Designing a minibinder against a Bacillota PTS EIIA domain

The target is a PTS EIIA type-1 domain-containing protein from Bacillota.

Target sequence: MLGFGKRKSVSPGNIAAVVSGQIIPIEKVKDEAFAKKMMGDGVAIVPSDDYIVSPCDGTVSMLYPTLHAFAVTSEDGMDILIHIGIDTVKLKGKGFRSFVKQGQKVHVGERIIRVDSYDMKNKGIDLTTMILFPSADKKIAVKKEGYADQGKTIVASYSV

Starting binder sequence: KVKVSKDQLKDLVDFLVNRAKRHGIDAERFLEKVREKYKELGGKDHKKVLIFAKEEKEKAMKQ

Structure prediction before any mutation:
Amino acid sequence: MLGFGKRKSVSPGNIAAVVSGQIIPIEKVKDEAFAKKMMGDGVAIVPSDDYIVSPCDGTVSMLYPTLHAFAVTSEDGMDILIHIGIDTVKLKGKGFRSFVKQGQKVHVGERIIRVDSYDMKNKGIDLTTMILFPSADKKIAVKKEGYADQGKTIVASYSV
Amino acid sequence: KVKVSKDQLKDLVDFLVNRAKRHGIDAERFLEKVREKYKELGGKDHKKVLIFAKEEKEKAMKQ
């Protein structure tokens, strides 16, 4: 590890937080399909910021038309699904804005989606954001607690 | 018992379809099989449909 103050790319197999906020275990998400890992292991963040950033260097392999979720395929080939909030597909894109197109190359910390959380919070929408590994055939080490800084805090890792 | 809503089923199946396309799988045929399973289950047991979709994707991706 090098000294503080240098901006660094994230090493292969290390996955950064997509949003600043409180880390919680995926098992504590208030959605049983995610909590029971039907879409793989993962980590969740209760967000304190409206910008969702890329968790790694890679390609935006899927950008949902409703913008509530997207996938980044890392340079080493890991599919990472970022799902913003619970049942947010029902918003049909309302309150989400994209900075990217599907197929675009991105770097860790690059802004992908902005969430207009003001209206959503007023409606009681749970914005807990998940980082999921639905196609992993190897163990993912996940962080289960603490505060994360988007694009900086490593919240998951796996062997490349 | 884990429940999967209709909207959530579509949400998660869309990811599986996208991944299938990226790996050269016939996404229309894959989605057709998932829809047939959905009809077979009376449009109700969305958890079983999601499990079926995951299994069909893995089967199609075998080398």

All structures and outcomes here come from prediction, with nothing measured at the bench.

The first design adds K54E and K57E to the starting binder, which is the template until a variant outranks it. Binder Lys54, in helix 3, hydrogen bonds to the backbone of target Met38, while Lys57 has no steady contact. The substitutions are predicted to reduce affinity sharply, and no reliable bound structure emerges. Glutamate cannot donate a hydrogen bond to a backbone carbonyl as lysine can, a plausible cause, though K57E may contribute.

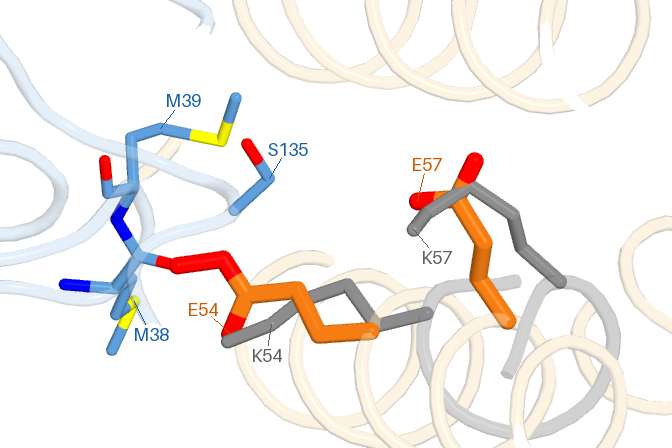
K54E and K57E with target Met38, Met39 and Ser135, showing old side chains in gray, new ones in orange and target residues in blue. In every panel, a dashed line is a polar contact in that particular model; the description keeps to bonds found in a majority of the models.

N18P and R19M alter helix 1. Binder Asn18 hydrogen bonds to the backbone of target Ser61 and rests against Met62, while Arg19 forms a salt bridge with target Asp79 and a hydrogen bond with Ser135. In the computational screen, this pair weakens binding greatly, leaving the binder's placement uncertain. Proline tends to break helices and methionine cannot form a salt bridge, so either could be responsible.

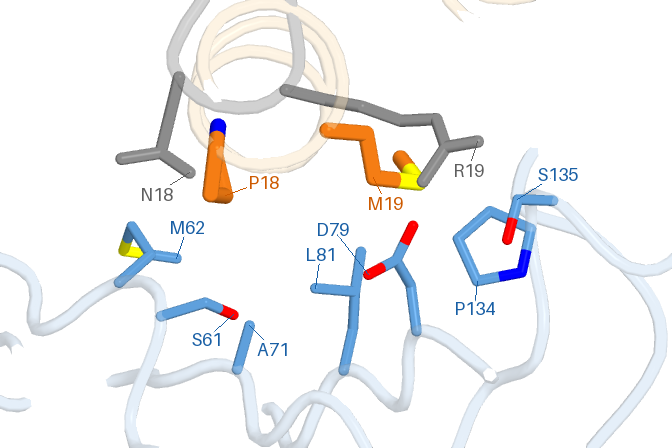
N18P and R19M with target Ser61, Met62, Asp79 and Ser135 among the surrounding residues.

L50E replaces a helix 3 leucine that lies against target Met38. Under this substitution, predicted affinity moves steeply downward, and the complex cannot be modelled with confidence. A carboxylate is costly to bury beside a methionine, which suggests that this site needs a nonpolar partner.

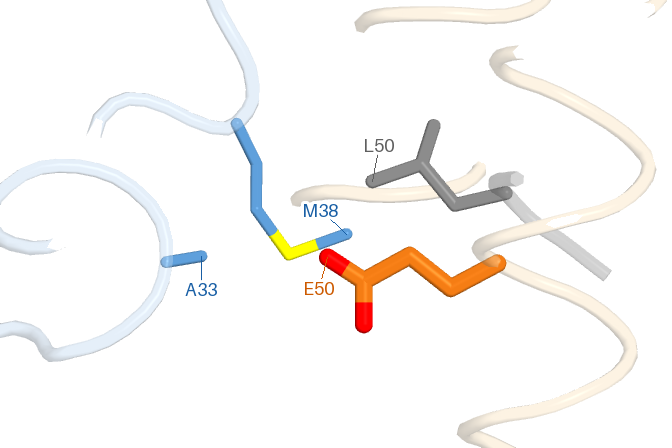
L50E laid onto the template's pose, with target Ala33 and Met38.

The next design combines Q8L and R22H in helix 1. Binder Gln8 hydrogen bonds to target Asp31, and Arg22 touches target Ser61 and pairs with Asp79. If both are engineered into the binder, the target is expected to find it an essentially unchanged partner, so the template stays. Leu8 contacts target Phe34, and His22 only grazes Thr73. Binder Arg19 trades target Ser135 for a hydrogen bond to Thr73, and Asn18 loses its bond to Ser61. New nonpolar contact may offset the polar losses.

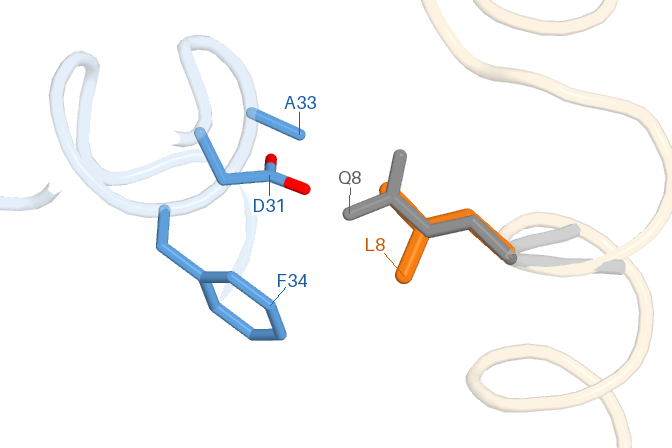
Q8L with target Asp31, Ala33 and Phe34.

F15R is paired with K47H. Binder Phe15, in helix 1, sits among target Met39, Met62, Ala71, Leu81 and Pro134, while Lys47, in helix 3, leans on target Met38. These substitutions greatly reduce predicted affinity, and no dependable binding mode is found. Placing a charge in so hydrophobic a pocket is the likelier cause, although the effect of His47 cannot be separated out.

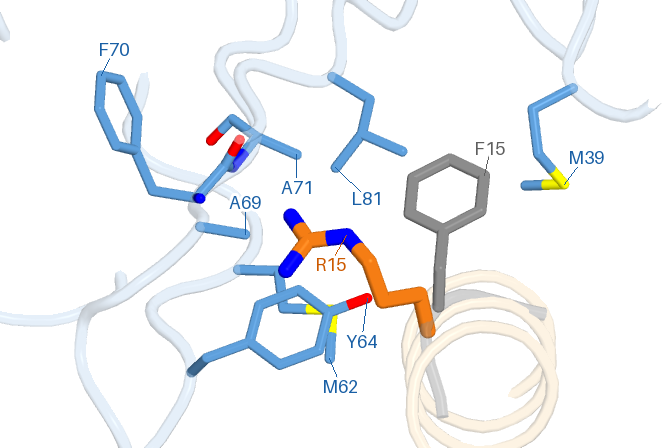
F15R laid onto the template's pose, with target residues including Met39, Met62, Ala71 and Leu81.

S5T lies in the binder's N-terminal loop and H23N in helix 1, and neither original residue touches the target consistently. The screen predicts that together they strengthen binding, and this design becomes the template. The new side chains make no steady contact either. Elsewhere, binder Val4 gains target Met38, Gln8 gains Met39, and Asp7 shifts from Lys90 to Val89. Binder Val2 leaves target Ala33, and Asp11 loses a hydrogen bond to Tyr64. The N-terminal region may settle differently, but the contacts offer no clear explanation.

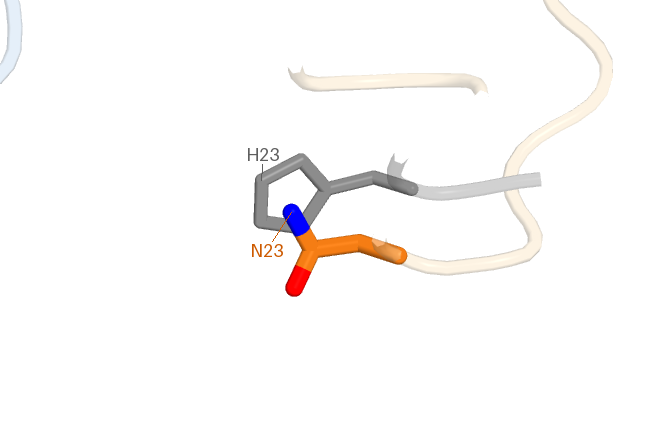
H23N, with no target residue close enough to be drawn.

D14A and I51S come next. Binder Asp14, in helix 1, only brushes target Met62 and Tyr64, whereas Ile51, in helix 3, sits against target Met38. Under these substitutions, computed affinity falls a long way, and the binder has no well-defined position on the target. Small, polar serine would remove nonpolar cover from Met38, making I51S the stronger suspect, but neither change is tested alone.

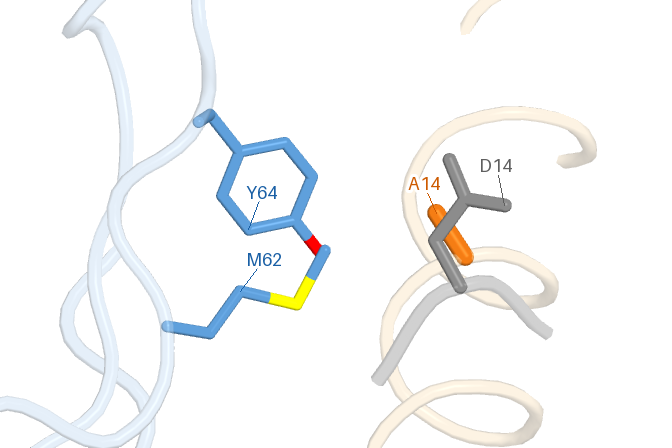
D14A with target Met62 and Tyr64.

L50F and I51R change adjacent helix 3 residues that both contact target Met38. With these built in, the binder is predicted to be a far looser partner, and no trustworthy complex results. Phenylalanine is hydrophobic but may be too bulky here, while arginine brings both length and charge. Either could spoil the fit around the methionine.

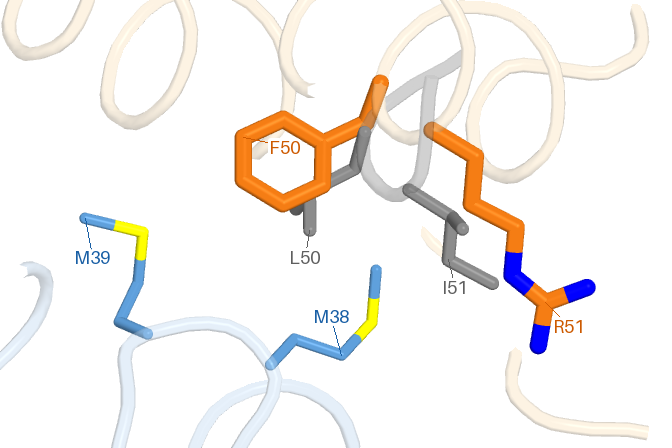
L50F and I51R with target Met38 and Met39.

K47Y alone replaces the binder lysine that leans on target Met38. The substitution enhances predicted affinity and is carried into the template. Tyr47 keeps the Met38 contact and binder Val2 joins it there, while Gln8 loses target Met39. Aromatic rings pair well with methionine, and the broad face of tyrosine probably covers it better than a flexible lysine does.

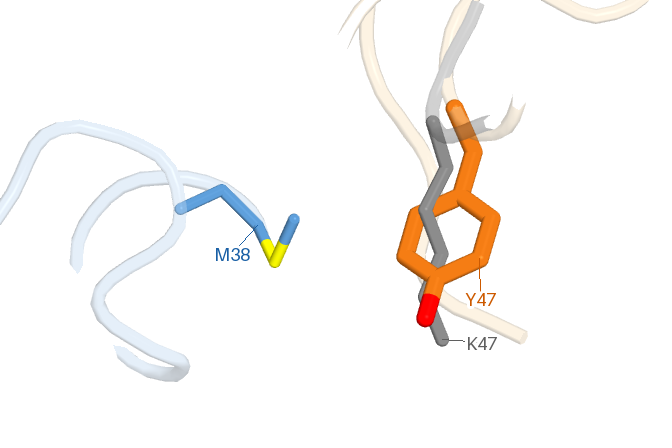
K47Y with target Met38.

The following design carries L12I and K57M. Binder Leu12, in helix 1, touches target Met39 and Pro134, and Lys57 has no lasting partner on the target. The screen predicts stronger binding, and both substitutions join the template. Ile12 keeps the same neighbors, and Met57 stays out of steady contact. Binder Gln8 regains target Met39, and Asp11 now rests against His68. Isoleucine may fit the hydrophobic surface better, or Met57 may help indirectly; the pair does not show which.

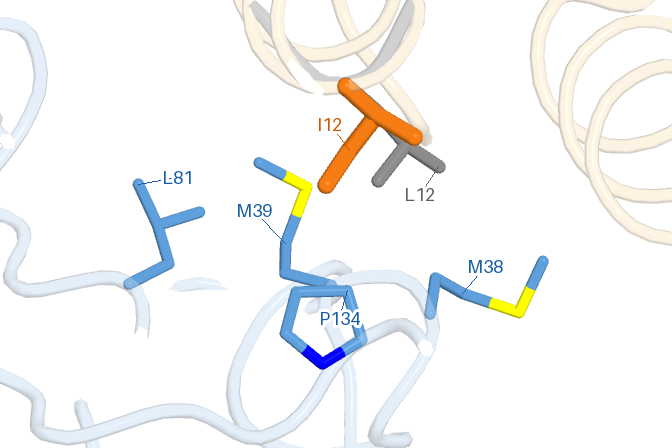
L12I with target Met38, Met39, Leu81 and Pro134.

Q8V is tested with K33E. Binder Gln8 hydrogen bonds to target Asp31 and touches Met39, while binder Lys33, in helix 2, makes no steady contact. Under this pair, modelled affinity drops sharply. Val8 only skims target Asp31 and Ala33, and Glu33 stays clear of the target. Despite gains by binder Val2, Asp7 and Ile12, packing is lost between binder Asp11 and Tyr64, Ile12 and Pro134, and Phe15 and Leu81. Losing the glutamine may shift helix 1, though the charge reversal in helix 2 could also matter.

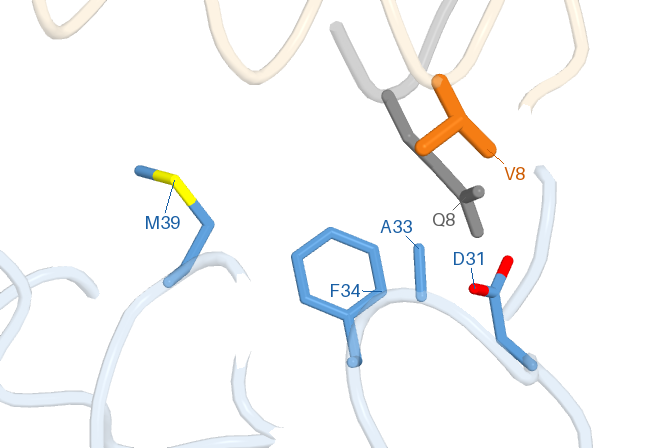
Q8V with target Asp31, Ala33, Phe34 and Met39.

K3R changes a binder loop residue whose backbone hydrogen bonds to target Glu32. If it is introduced, the target is expected to find the binder about as tight a partner as before, and the template is kept. Arg3 retains the backbone bond and adds side-chain contact and a salt bridge with Glu32. Such a pair on a loop may be too exposed to water to add much.

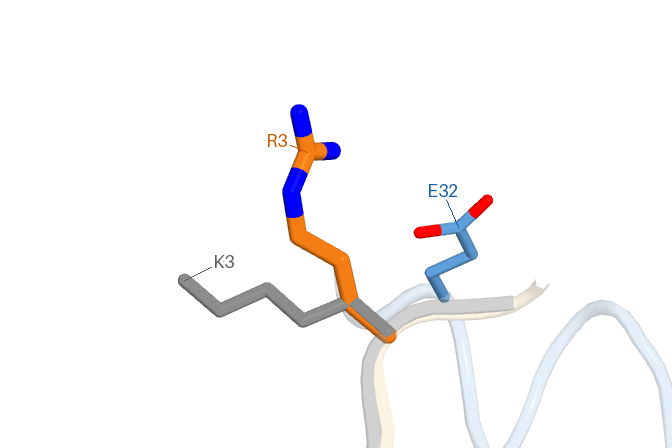
K3R with target Glu32.

D11I and N18K both fall in helix 1. Binder Asp11 hydrogen bonds to target His68 and His83 and has a backbone-mediated bond with Tyr64, while Asn18 engages the backbone of target Ser61 and touches Met62. The substitutions are predicted to be neutral with respect to affinity and are not adopted. Ile11 lies against target Met39, Tyr64 and Leu81. Lys18 hydrogen bonds to target Ser61 and Thr73 and forms a salt bridge with Asp79, which binder Arg19 gives up. Binder Asp7 and Asp14 pick up hydrogen bonds to target His68 and Tyr64, respectively. The interface seems to exchange one set of interactions for another of similar worth.

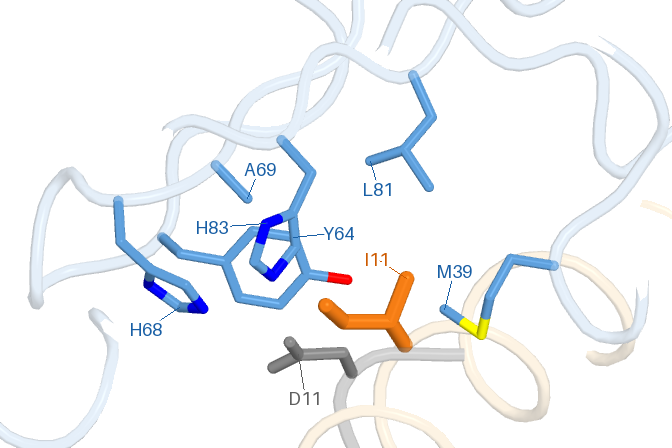
D11I with target residues including Met39, Tyr64, His68, Leu81 and His83.

R19E replaces the binder arginine that pairs with target Asp79 and touches Ser135. In the screen, it is predicted to weaken binding. Glu19 hydrogen bonds to Ser135, and binder Asp14 gains contact with target Met62, but the new carboxylate sits close to Asp79. Turning attraction into repulsion probably accounts for the loss.

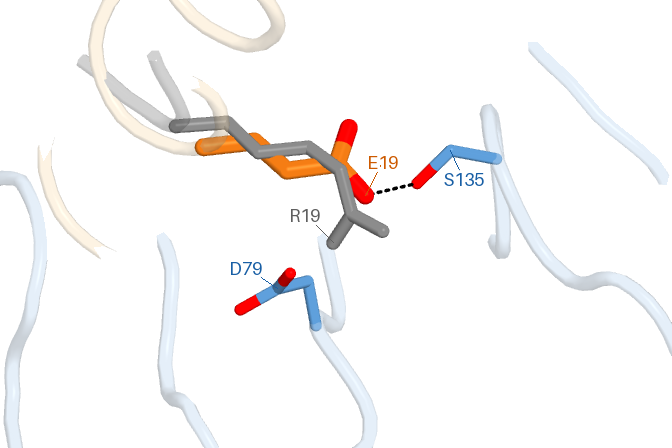
R19E with target Asp79 and Ser135.

Q8M replaces the binder glutamine that bonds to target Asp31 and touches Met39. Under this substitution, predicted affinity moves downward. Met8 turns to target Ala33 and Phe34. Binder Lys3, Asp7 and Phe15 gain contacts, but packing is lost between binder Val4 and Met38, Asp11 and Tyr64, and Ile12 and Pro134. Glutamine may help position helix 1 in this template, although the neutral result with Q8L and R22H suggests that its hydrogen bond is not always required.

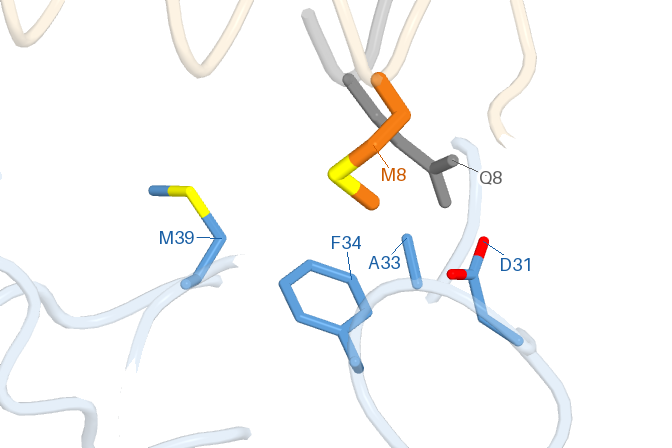
Q8M with target Asp31, Ala33, Phe34 and Met39.

K54Y replaces the binder lysine that hydrogen bonds to the backbone of target Met38. With tyrosine engineered in, the binder is expected to be a much looser partner, and its bound position becomes unreliable. The rigid ring probably cannot reach the backbone as lysine does, and may crowd the target loop. Together with the K54E design, this points to a need for lysine's slender hydrogen bond donor.

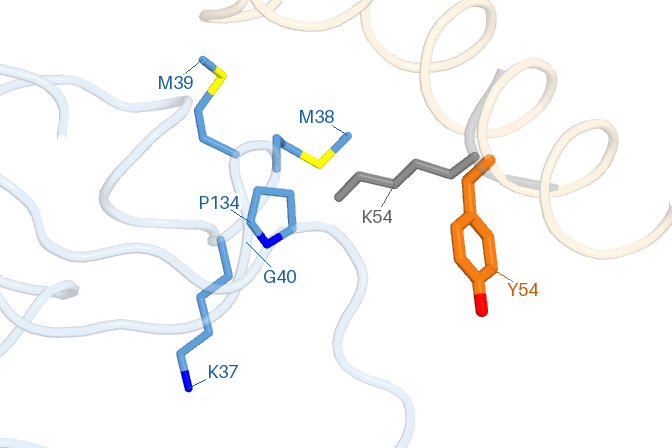
K54Y laid onto the template's pose, with target Lys37, Met38, Met39, Gly40 and Pro134.

The best design overall carries S5T, L12I, H23N, K47Y and K57M. It is predicted to bind far better than the starting binder, with a confidently modelled interface.

Final binder sequence: KVKVTKDQLKDIVDFLVNRAKRNGIDAERFLEKVREKYKELGGKDHYKVLIFAKEEMEKAMKQ

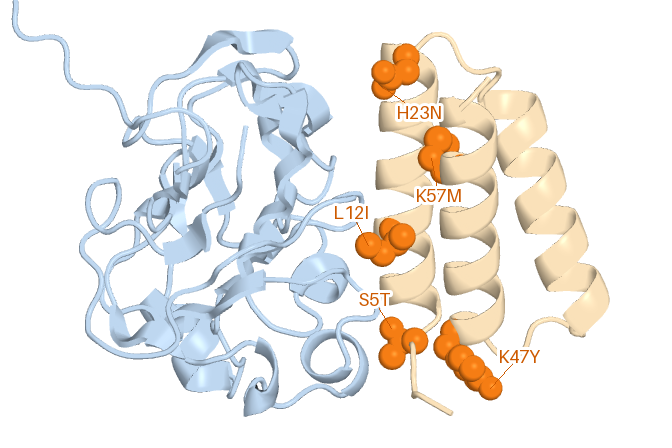
The final complex, with the target in pale blue, the binder in pale orange and side chains that differ from the start as orange spheres.

The predictions favor a binder that surrounds target Met38. Binder Tyr47, Leu50 and Ile51 supply the cover, helped by Val2 and Val4, while Lys54 bonds to the target backbone. On helix 1, they favor an aliphatic residue at position 12 against target Met39 and Pro134, and phenylalanine at 15 against Ala71, Leu81 and Pro134.

Around these hydrophobic contacts, the models prefer binder Gln8 beside target Asp31 and positive charge near target Asp79, supplied by Arg19 and Arg22. Binder Asp11, facing target His68 and His83, and Asn18, facing Ser61, can be replaced together at little predicted cost, and arginine serves as well as lysine at position 3.

The predictions argue against an acid at binder positions 19 or 50, tyrosine at 54 and methionine at 8. Evidence from paired substitutions also cautions against proline in helix 1, valine at 8, arginine at 15, serine or arginine at 51, phenylalanine at 50 and glutamate at 54.